Researcher: The target is a bacterial DUF2971 domain-containing protein, and the binder is a nanobody.

Target sequence: MEKLASLLKEKALYFCRADLFEDPLEGTQSKATLDYRPKLFEGATDSWIHKTMPMLDARIRKCVYVNCWHNNKSESGYMWDIYAKDNKGIAIKSSLNRIRNAILDKEREFLLSPVNYIDFEKDHTSDANSFYAFFYKDKSFFNEREFRFAFIQNWEHISTSNEFDLLQFEEGVFIPVDVNLLIEKVVVSPHTKEREIRAIKKLLKSNKLSSRIELSSK

Starting nanobody: EVQLQASGGGFVQPGGSLRLSCAASGATFSNARTGWFRQAPGKEREFVSAISHFFIGIHYYADSVKGRFTISRDNSKNTVYLQMNSLRAEDTATYYCAWFYYYPGRPDKGYWGQGTQVTVSS

In silico complex, binder last:
Amino acid sequence: MEKLASLLKEKALYFCRADLFEDPLEGTQSKATLDYRPKLFEGATDSWIHKTMPMLDARIRKCVYVNCWHNNKSESGYMWDIYAKDNKGIAIKSSLNRIRNAILDKEREFLLSPVNYIDFEKDHTSDANSFYAFFYKDKSFFNEREFRFAFIQNWEHISTSNEFDLLQFEEGVFIPVDVNLLIEKVVVSPHTKEREIRAIKKLLKSNKLSSRIELSSK
Amino acid sequence: EVQLQASGGGFVQPGGSLRLSCAASGATFSNARTGWFRQAPGKEREFVSAISHFFIGIHYYADSVKGRFTISRDNSKNTVYLQMNSLRAEDTATYYCAWFYYYPGRPDKGYWGQGTQVTVSS
Repeated sequence: MEKLASLLKEKALYFCRADLFEDPLEGTQSKATLDYRPKLFEGATDSWIHKTMPMLDARIRKCVYVNCWHNNKSESGYMWDIYAKDNKGIAIKSSLNRIRNAILDKEREFLLSPVNYIDFEKDHTSDANSFYAFFYKDKSFFNEREFRFAFIQNWEHISTSNEFDLLQFEEGVFIPVDVNLLIEKVVVSPHTKEREIRAIKKLLKSNKLSSRIELSSK
Repeated sequence: EVQLQASGGGFVQPGGSLRLSCAASGATFSNARTGWFRQAPGKEREFVSAISHFFIGIHYYADSVKGRFTISRDNSKNTVYLQMNSLRAEDTATYYCAWFYYYPGRPDKGYWGQGTQVTVSS
């Protein structure tokens, strides 16, 4: 409910800074990749491999902003932003084309990709392009079928200087969207109480989206 | 086979400038990280600067060179550059370029150039 109200009020998608994700592996390299660094960078110092590279990896995580969707197994090509609390979830149904067309920001470059689900112990992540690290998750999350939109900003400040740690970047960025283009349906869980359904309907009506509500079947 | 040719080194007085070049053959910049390292006599090879991601060039600099050195690349010439300004005696070293390529389903592979000597002395 709160996320839907925020979307309709702000008319924007929220992109969260990657270092603020609850899973500390987000935007990191796999163990296999980290173990390979001495061979990949043969000729570099231990300080570069074990101190400088991890420091730069951590600093890039403060510059990448991500908006997450889920690809529904039963409806190929549809994207979902699901908010499930106590089995009273609301889902926003969209599609790749709807999201792409709804984003009004024409200045930023957005990278969009499904998430790759890997074994962080055994599988290699690319160390040649740190930005790709934000599209890997541990294989235990494979049922999420996540799809991400991402951009980078403030990257010009990245350096080995201690001064970087004093910089304060926004924790999130609201990217303006056309909500009519973005939202195909608002799907409500069958466990949602009638009072909450009425509140959702009222919210959609006040935003001229009243026809977009759908109650999830059984 | 990827081969790297580094050039542009030489002798220069303190406060002077040099521009290093590193041209690659056998591969392109696509999804590659490239950079410069240096090694002074009796010291370990140290990081100088790197550039990653071919369309969003994220630049990295060692604290000792930030503000004086600038890394750049020319995709059409498959070449990375290091513009070195306000040179100091402590910048004297052999400078090595390196290119790190992504290989789907395999670990990344690194290639090193032969090095080019930079000497800063009055």

Where does the nanobody sit?

Modeller: The site includes helical residues such as target Leu40, Phe41, Trp48 and Asp57, a loop from His124 to Asn129, and nonpolar side chains such as Leu111, Phe131 and Ile152. Numbering runs sequentially along each chain, not by an antibody scheme. All structures and outcomes here are computed predictions, not measurements.

Researcher: What comes of changing binder Arg33 to Lys, Phe100 to Ser, Tyr102 to Trp and Pro107 to Asn?

Modeller: The variant ranks worse than the start. Originally, Arg33 hydrogen-bonds to target Asp127 and Ser130, and Phe100 rests on target Leu40 and Phe41. Serine could hardly fill that nonpolar space, but the variant has no reliable placement, so its contacts are unknown.

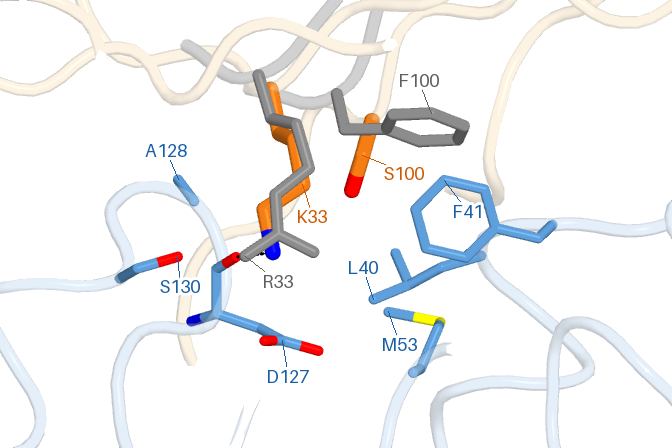
Arg33 to Lys and Phe100 to Ser near target Leu40, Phe41 and Asp127, with old side chains gray, new ones orange and target residues blue. These views use one predicted model apiece and draw its polar contacts as dashes; the discussion ignores those that don't recur across predictions.

Researcher: And Ile58 to Val, Phe100 to Leu, Tyr102 to Trp and Pro107 to Thr?

Modeller: Computed binding goes down, so the start remains the working design. There, Ile58 lies against target Ile152 and Trp155, and Pro107 against target Tyr36 and His124. The new complex is too uncertain for contacts to explain the drop.

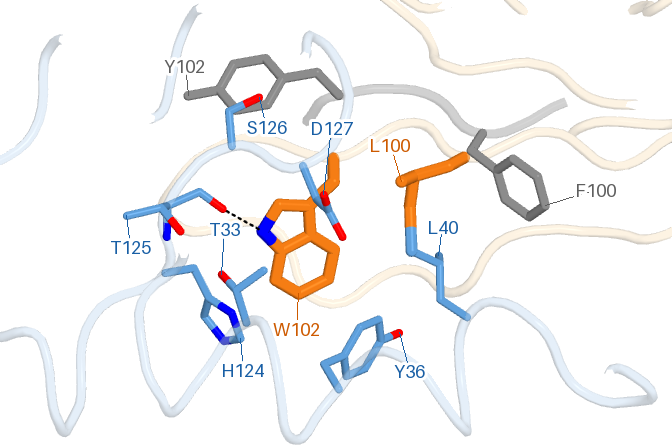
Tyr102 to Trp and Phe100 to Leu, with target Tyr36, Leu40 and Ser126.

Researcher: What about Arg33 to Met with His53 to Asn?

Modeller: This pair ranks better and enters the working design. In CDR1, Met33 gives up arginine's hydrogen bonds but still touches target Ala128. In CDR2, Asn53 loses histidine's contacts with target Asn129 and Phe131. Binder Ile58 gains packing against target Ile60, but the contacts don't clearly explain the gain, and neither swap can take sole credit.

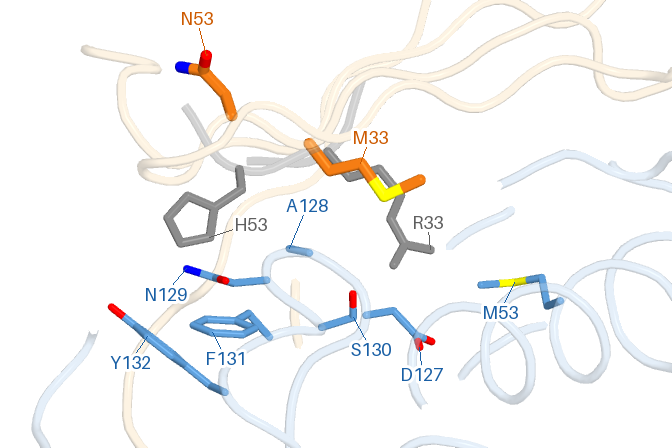
Arg33 to Met and His53 to Asn beside target Ala128, Asn129 and Phe131.

Researcher: How about Ser52 to Arg, Ile56 to Pro, Gly57 to Pro and Tyr102 to Glu?

Modeller: Together they are predicted to stabilize the complex, and all four are kept. Ser52 has no stable partner, whereas Arg52 forms salt bridges with target Asp57 and Asp127, which plausibly outweigh the nearby positive charge of target Arg37. Pro56 retains contact with target Ile152 and Trp155, and Pro57 stays peripheral. In CDR3, Glu102 trades a hydrogen bond to target Tyr136 for one to target Tyr132. Their individual shares can't be separated here.

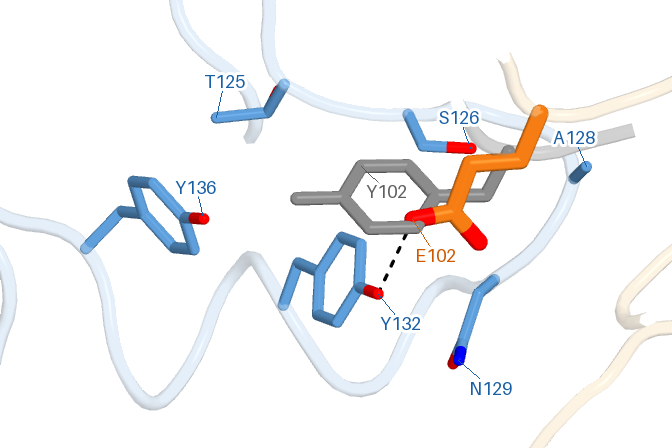
Tyr102 to Glu, with target Ser126, Tyr132 and Tyr136.

Researcher: What does Ala32 to Ser do?

Modeller: Predicted binding is stronger, and Ser32 joins the working design. Either residue only grazes target Ala128. Binder Asn53 gains a hydrogen bond to target Asn129, so the added hydroxyl may act indirectly, perhaps by adjusting the binder's loops.

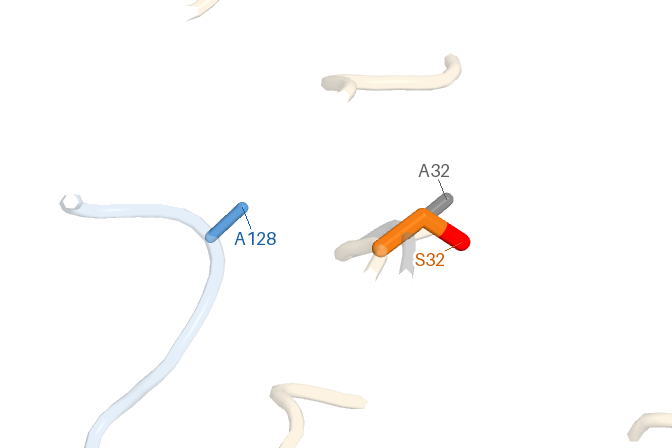
Ala32 to Ser beside target Ala128.

Researcher: Take Met33 to Ile, Glu102 to Asp, Asp108 to Gly and Gly110 to Thr.

Modeller: That variant ranks worse and is set aside. The binder shifts, with Ile33 moving from target Trp48 to Phe41 and Thr110 reaching target Leu40 and Phe41. Gly108 loses aspartate's hydrogen bonds to target Ser126 and the backbone of Asp127 and Ala128. Asp102 takes these over but abandons target Asn129 and Tyr132, so one acidic side chain may be a poor substitute for two.

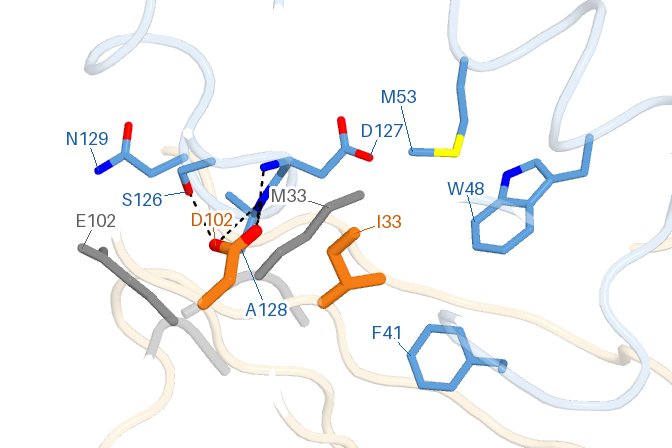
Glu102 to Asp and Met33 to Ile, with target Phe41, Trp48 and Ser126.

Researcher: What happens with Arg52 to Ile and Asn53 to Tyr?

Modeller: Predicted binding is weaker. In a shifted complex, Ile52 meets target Trp48, Met53 and Leu56, while Tyr53 hydrogen-bonds to target Asp57 and lies along the target loop. The new packing apparently can't repay the loss of Arg52's salt bridges and Asn53's backbone hydrogen bonds.

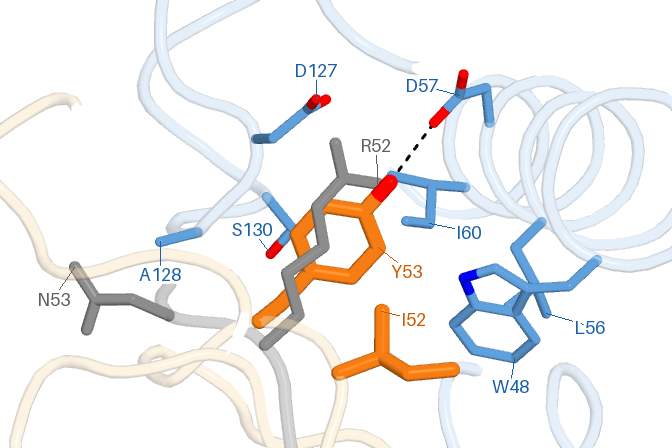
Asn53 to Tyr and Arg52 to Ile among target Trp48, Leu56, Asp57 and Asp127.

Researcher: And Arg52 to Lys, Phe54 to His, Ile58 to Ser and Pro107 to His?

Modeller: Computed binding goes down sharply. The binder moves, and Lys52 makes neither salt bridge. Phe54 normally nestles among target Val64, Leu111, Phe131, Phe134 and Ile152, but the more polar histidine touches only target Asn129. Ser58 loses target Ile60 and Ile152, while His107 keeps target Tyr36 but not His124. Lost nonpolar packing and lost charge pairing probably both contribute.

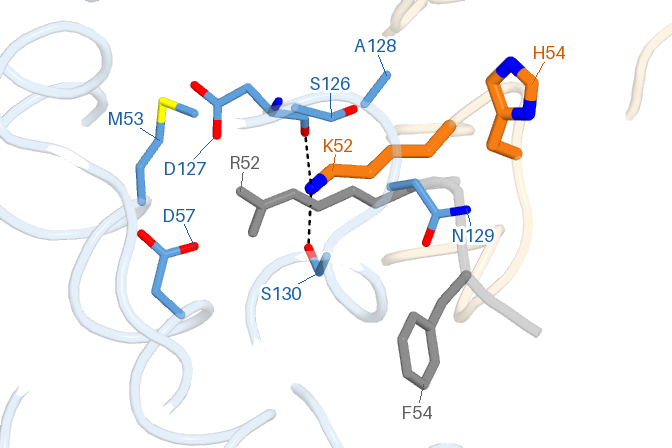
Arg52 to Lys and Phe54 to His, with target Asp57, Asp127 and Asn129.

Researcher: What about Ser32 to Gln, Arg52 to Thr, Asn53 to Asp and Tyr101 to Phe?

Modeller: They rank far worse. Positions 32 and 101 remain marginal, but Thr52 and Asp53 both lose their hold on the target, and binder Phe54 sheds part of its packing. Removing a positive charge and adding a negative one likely suits target Asp57 and Asp127 poorly.

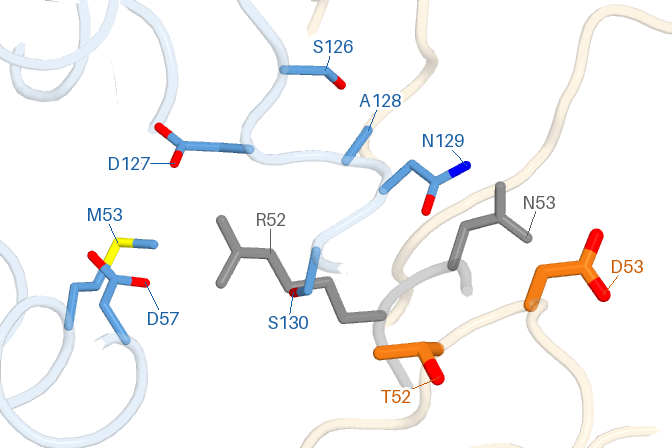
Arg52 to Thr and Asn53 to Asp near target Asp57, Asp127 and Asn129.

Researcher: How does Arg52 to Gln fare alone?

Modeller: It is predicted to destabilize the complex. Neutral glutamine still hydrogen-bonds to target Ser130 but cannot form salt bridges, and binder Asn53 loses hydrogen bonds to target Ala128 and Asn129. This single swap suggests that arginine both pairs with the acids and helps position its neighbour.

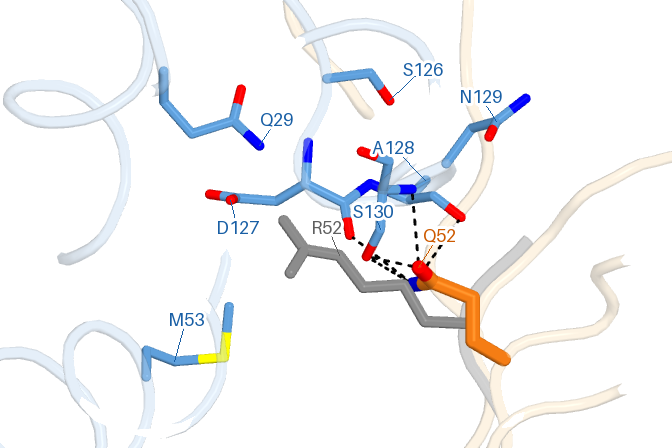
Arg52 to Gln, with target Asp127 and Ser130.

Researcher: And Glu102 to Met with Gly110 to His?

Modeller: Predicted binding is much weaker. Met102 touches target Ser126 and Ala128 but lacks glutamate's hydrogen bonds to target Asn129 and Tyr132. His110 gains contact with target Leu40, yet binder Arg52 loses its bridge to target Asp57. The disturbance seems to spread from CDR3 to CDR2, though either swap could be responsible.

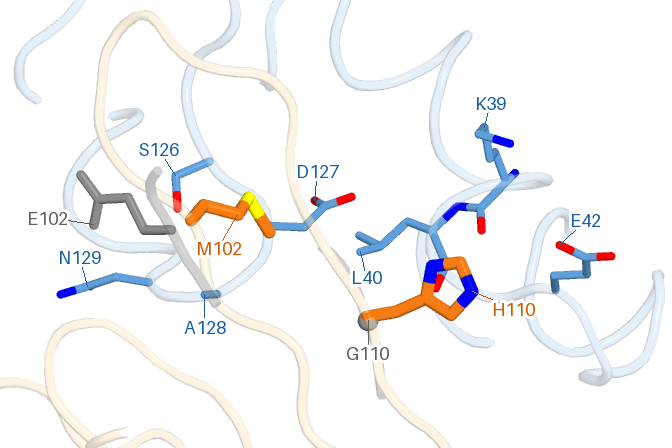
Glu102 to Met and Gly110 to His, with target Leu40, Ser126 and Ala128.

Researcher: What does Tyr101 to Val change?

Modeller: Computed binding is about level, and the working design keeps tyrosine. Both side chains merely brush target Ala128, so the ring appears to add little to the interface.

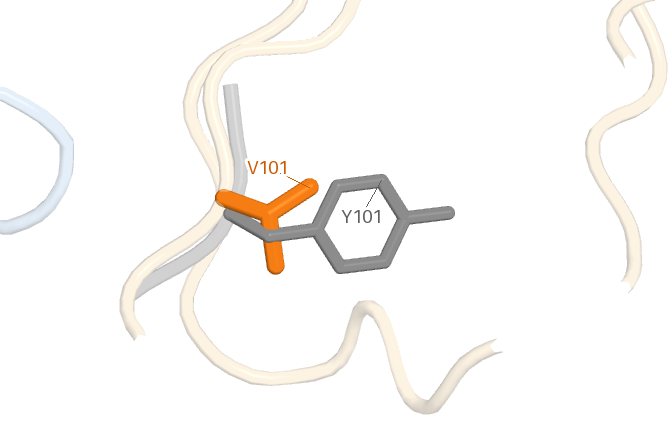
Tyr101 to Val, with no target residue close enough to draw.

Researcher: And Asn53 to Leu?

Modeller: It ranks about the same, so asparagine stays. Leucine loses the side-chain hydrogen bond to target Asn129 but still leans on that residue and keeps the backbone bonds to target Ala128 and Ser130. Backbone pairing may matter more here than a polar side chain.

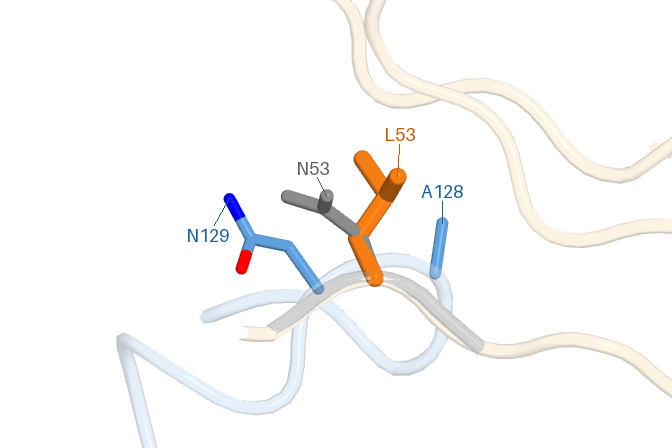
Asn53 to Leu beside target Ala128 and Asn129.

Researcher: Consider Phe54 to Met, His59 to Tyr, Asp108 to Ser and Gly110 to Leu.

Modeller: These are predicted to destabilize the complex greatly. Met54 keeps target Phe131 and Ile152 but misses Val64, Leu111 and Phe134, and Ser108 loses aspartate's hydrogen bonds to the target loop. Tyr59 remains peripheral, while Leu110 settles against target Leu40 and Phe41. That added contact seems too little to offset two weakened anchors.

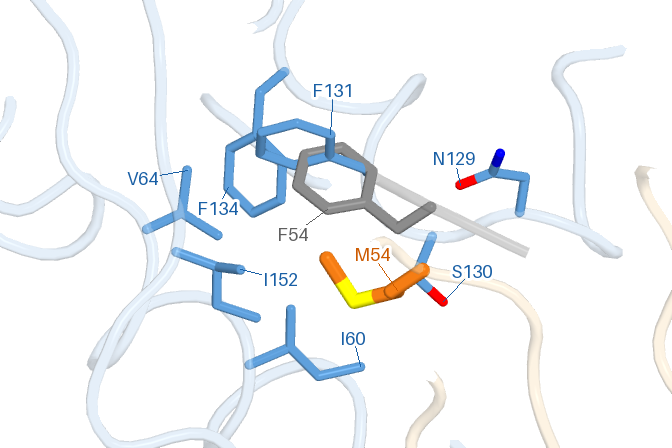
Phe54 to Met among target Val64, Phe131, Phe134 and Ile152.

Researcher: What comes of Arg52 to Glu and Asn53 to Val?

Modeller: The pair ranks worse. Glu52 hydrogen-bonds to target Ser130, but its reversed charge cannot pair with the target's aspartates. Val53 has no lasting contact, and binder Phe54 slips off target Val64 and Ser130, suggesting a looser CDR2 fit.

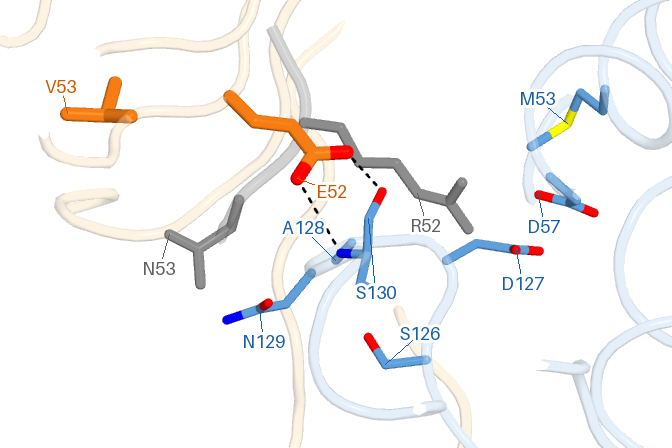
Arg52 to Glu and Asn53 to Val, with target Asp57, Asp127 and Ser130.

Researcher: How about Asn31 to Phe, Arg52 to Lys, Asn53 to Asp and Tyr101 to Asn?

Modeller: Computed binding goes far down. Phe31 gains contact with target Tyr132, and Asn101 stays marginal. Lys52 forms a salt bridge with target Asp57 but not Asp127, Asp53 loses the backbone bond to target Ala128, and binder Glu102 leaves target Asn129 and Tyr132 for Ser126 and Asp127. In this combination, a positive charge at 52 seems insufficient to preserve the polar network.

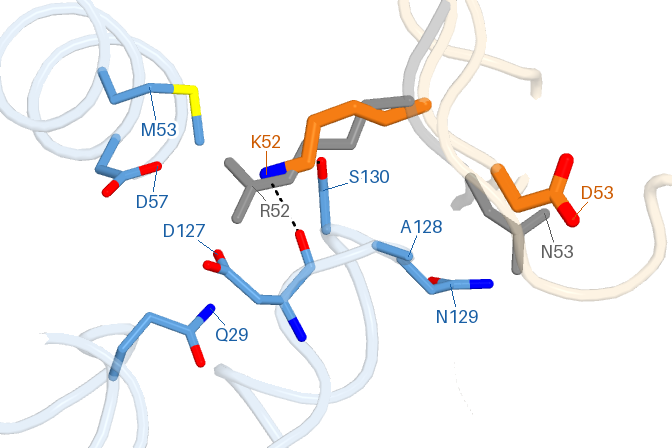
Arg52 to Lys and Asn53 to Asp near target Asp57, Asp127 and Ala128.

Researcher: And Phe55 to Lys?

Modeller: Predicted binding is far weaker. Phenylalanine rests against target Glu109 and Leu111, whereas lysine keeps only Glu109 and forms no salt bridge with it. Binder Asn53 also loses its hydrogen bonds to the target. The ring may help seat CDR2, a role that an opposite charge beside target Glu109 doesn't fill.

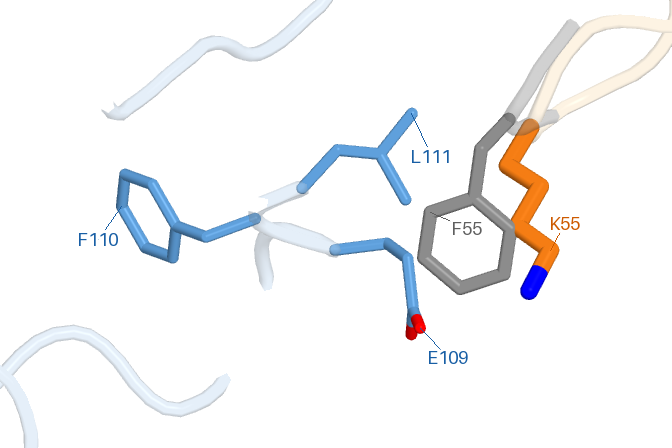
Phe55 to Lys, with target Glu109, Phe110 and Leu111.

Researcher: Which design comes out best overall?

Modeller: The working design carrying Ala32 to Ser, Arg33 to Met, Ser52 to Arg, His53 to Asn, Ile56 to Pro, Gly57 to Pro and Tyr102 to Glu. It ranks far better than the start, with moderate confidence in its predicted interface.

Final sequence: EVQLQASGGGFVQPGGSLRLSCAASGATFSNSMTGWFRQAPGKEREFVSAIRNFFPPIHYYADSVKGRFTISRDNSKNTVYLQMNSLRAEDTATYYCAWFYEYPGRPDKGYWGQGTQVTVSS

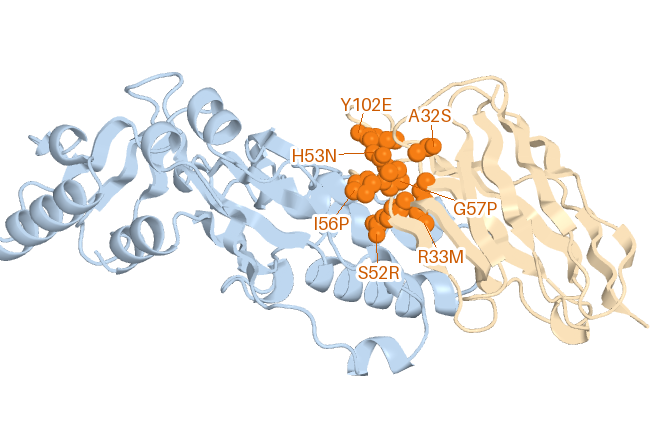
The whole final complex, with the target pale blue, the binder pale orange and side chains that differ from the start as orange spheres.

Researcher: So what does this target want from a binder?

Modeller: In CDR2, the predictions favor arginine at 52, bridging target Asp57 and Asp127, and a residue at 53 that preserves backbone pairing, as asparagine and leucine do. They favor phenylalanine at 55 against target Leu111, and serine over alanine at 32. Position 101 tolerates valine.

Evidence from combined swaps is less direct, but points to nonpolar side chains at binder 54 and 58 around target Ile152, and at 100 against target Leu40 and Phe41. It also supports acidic Glu102 and Asp108 hydrogen-bonding along the target loop. Framework residues Phe37, Phe47 and Tyr60 add untested aromatic packing.

The predictions argue against replacing Arg52, making the CDR2 phenylalanines polar, or trading the binder's salt bridges and loop hydrogen bonds for extra bulk.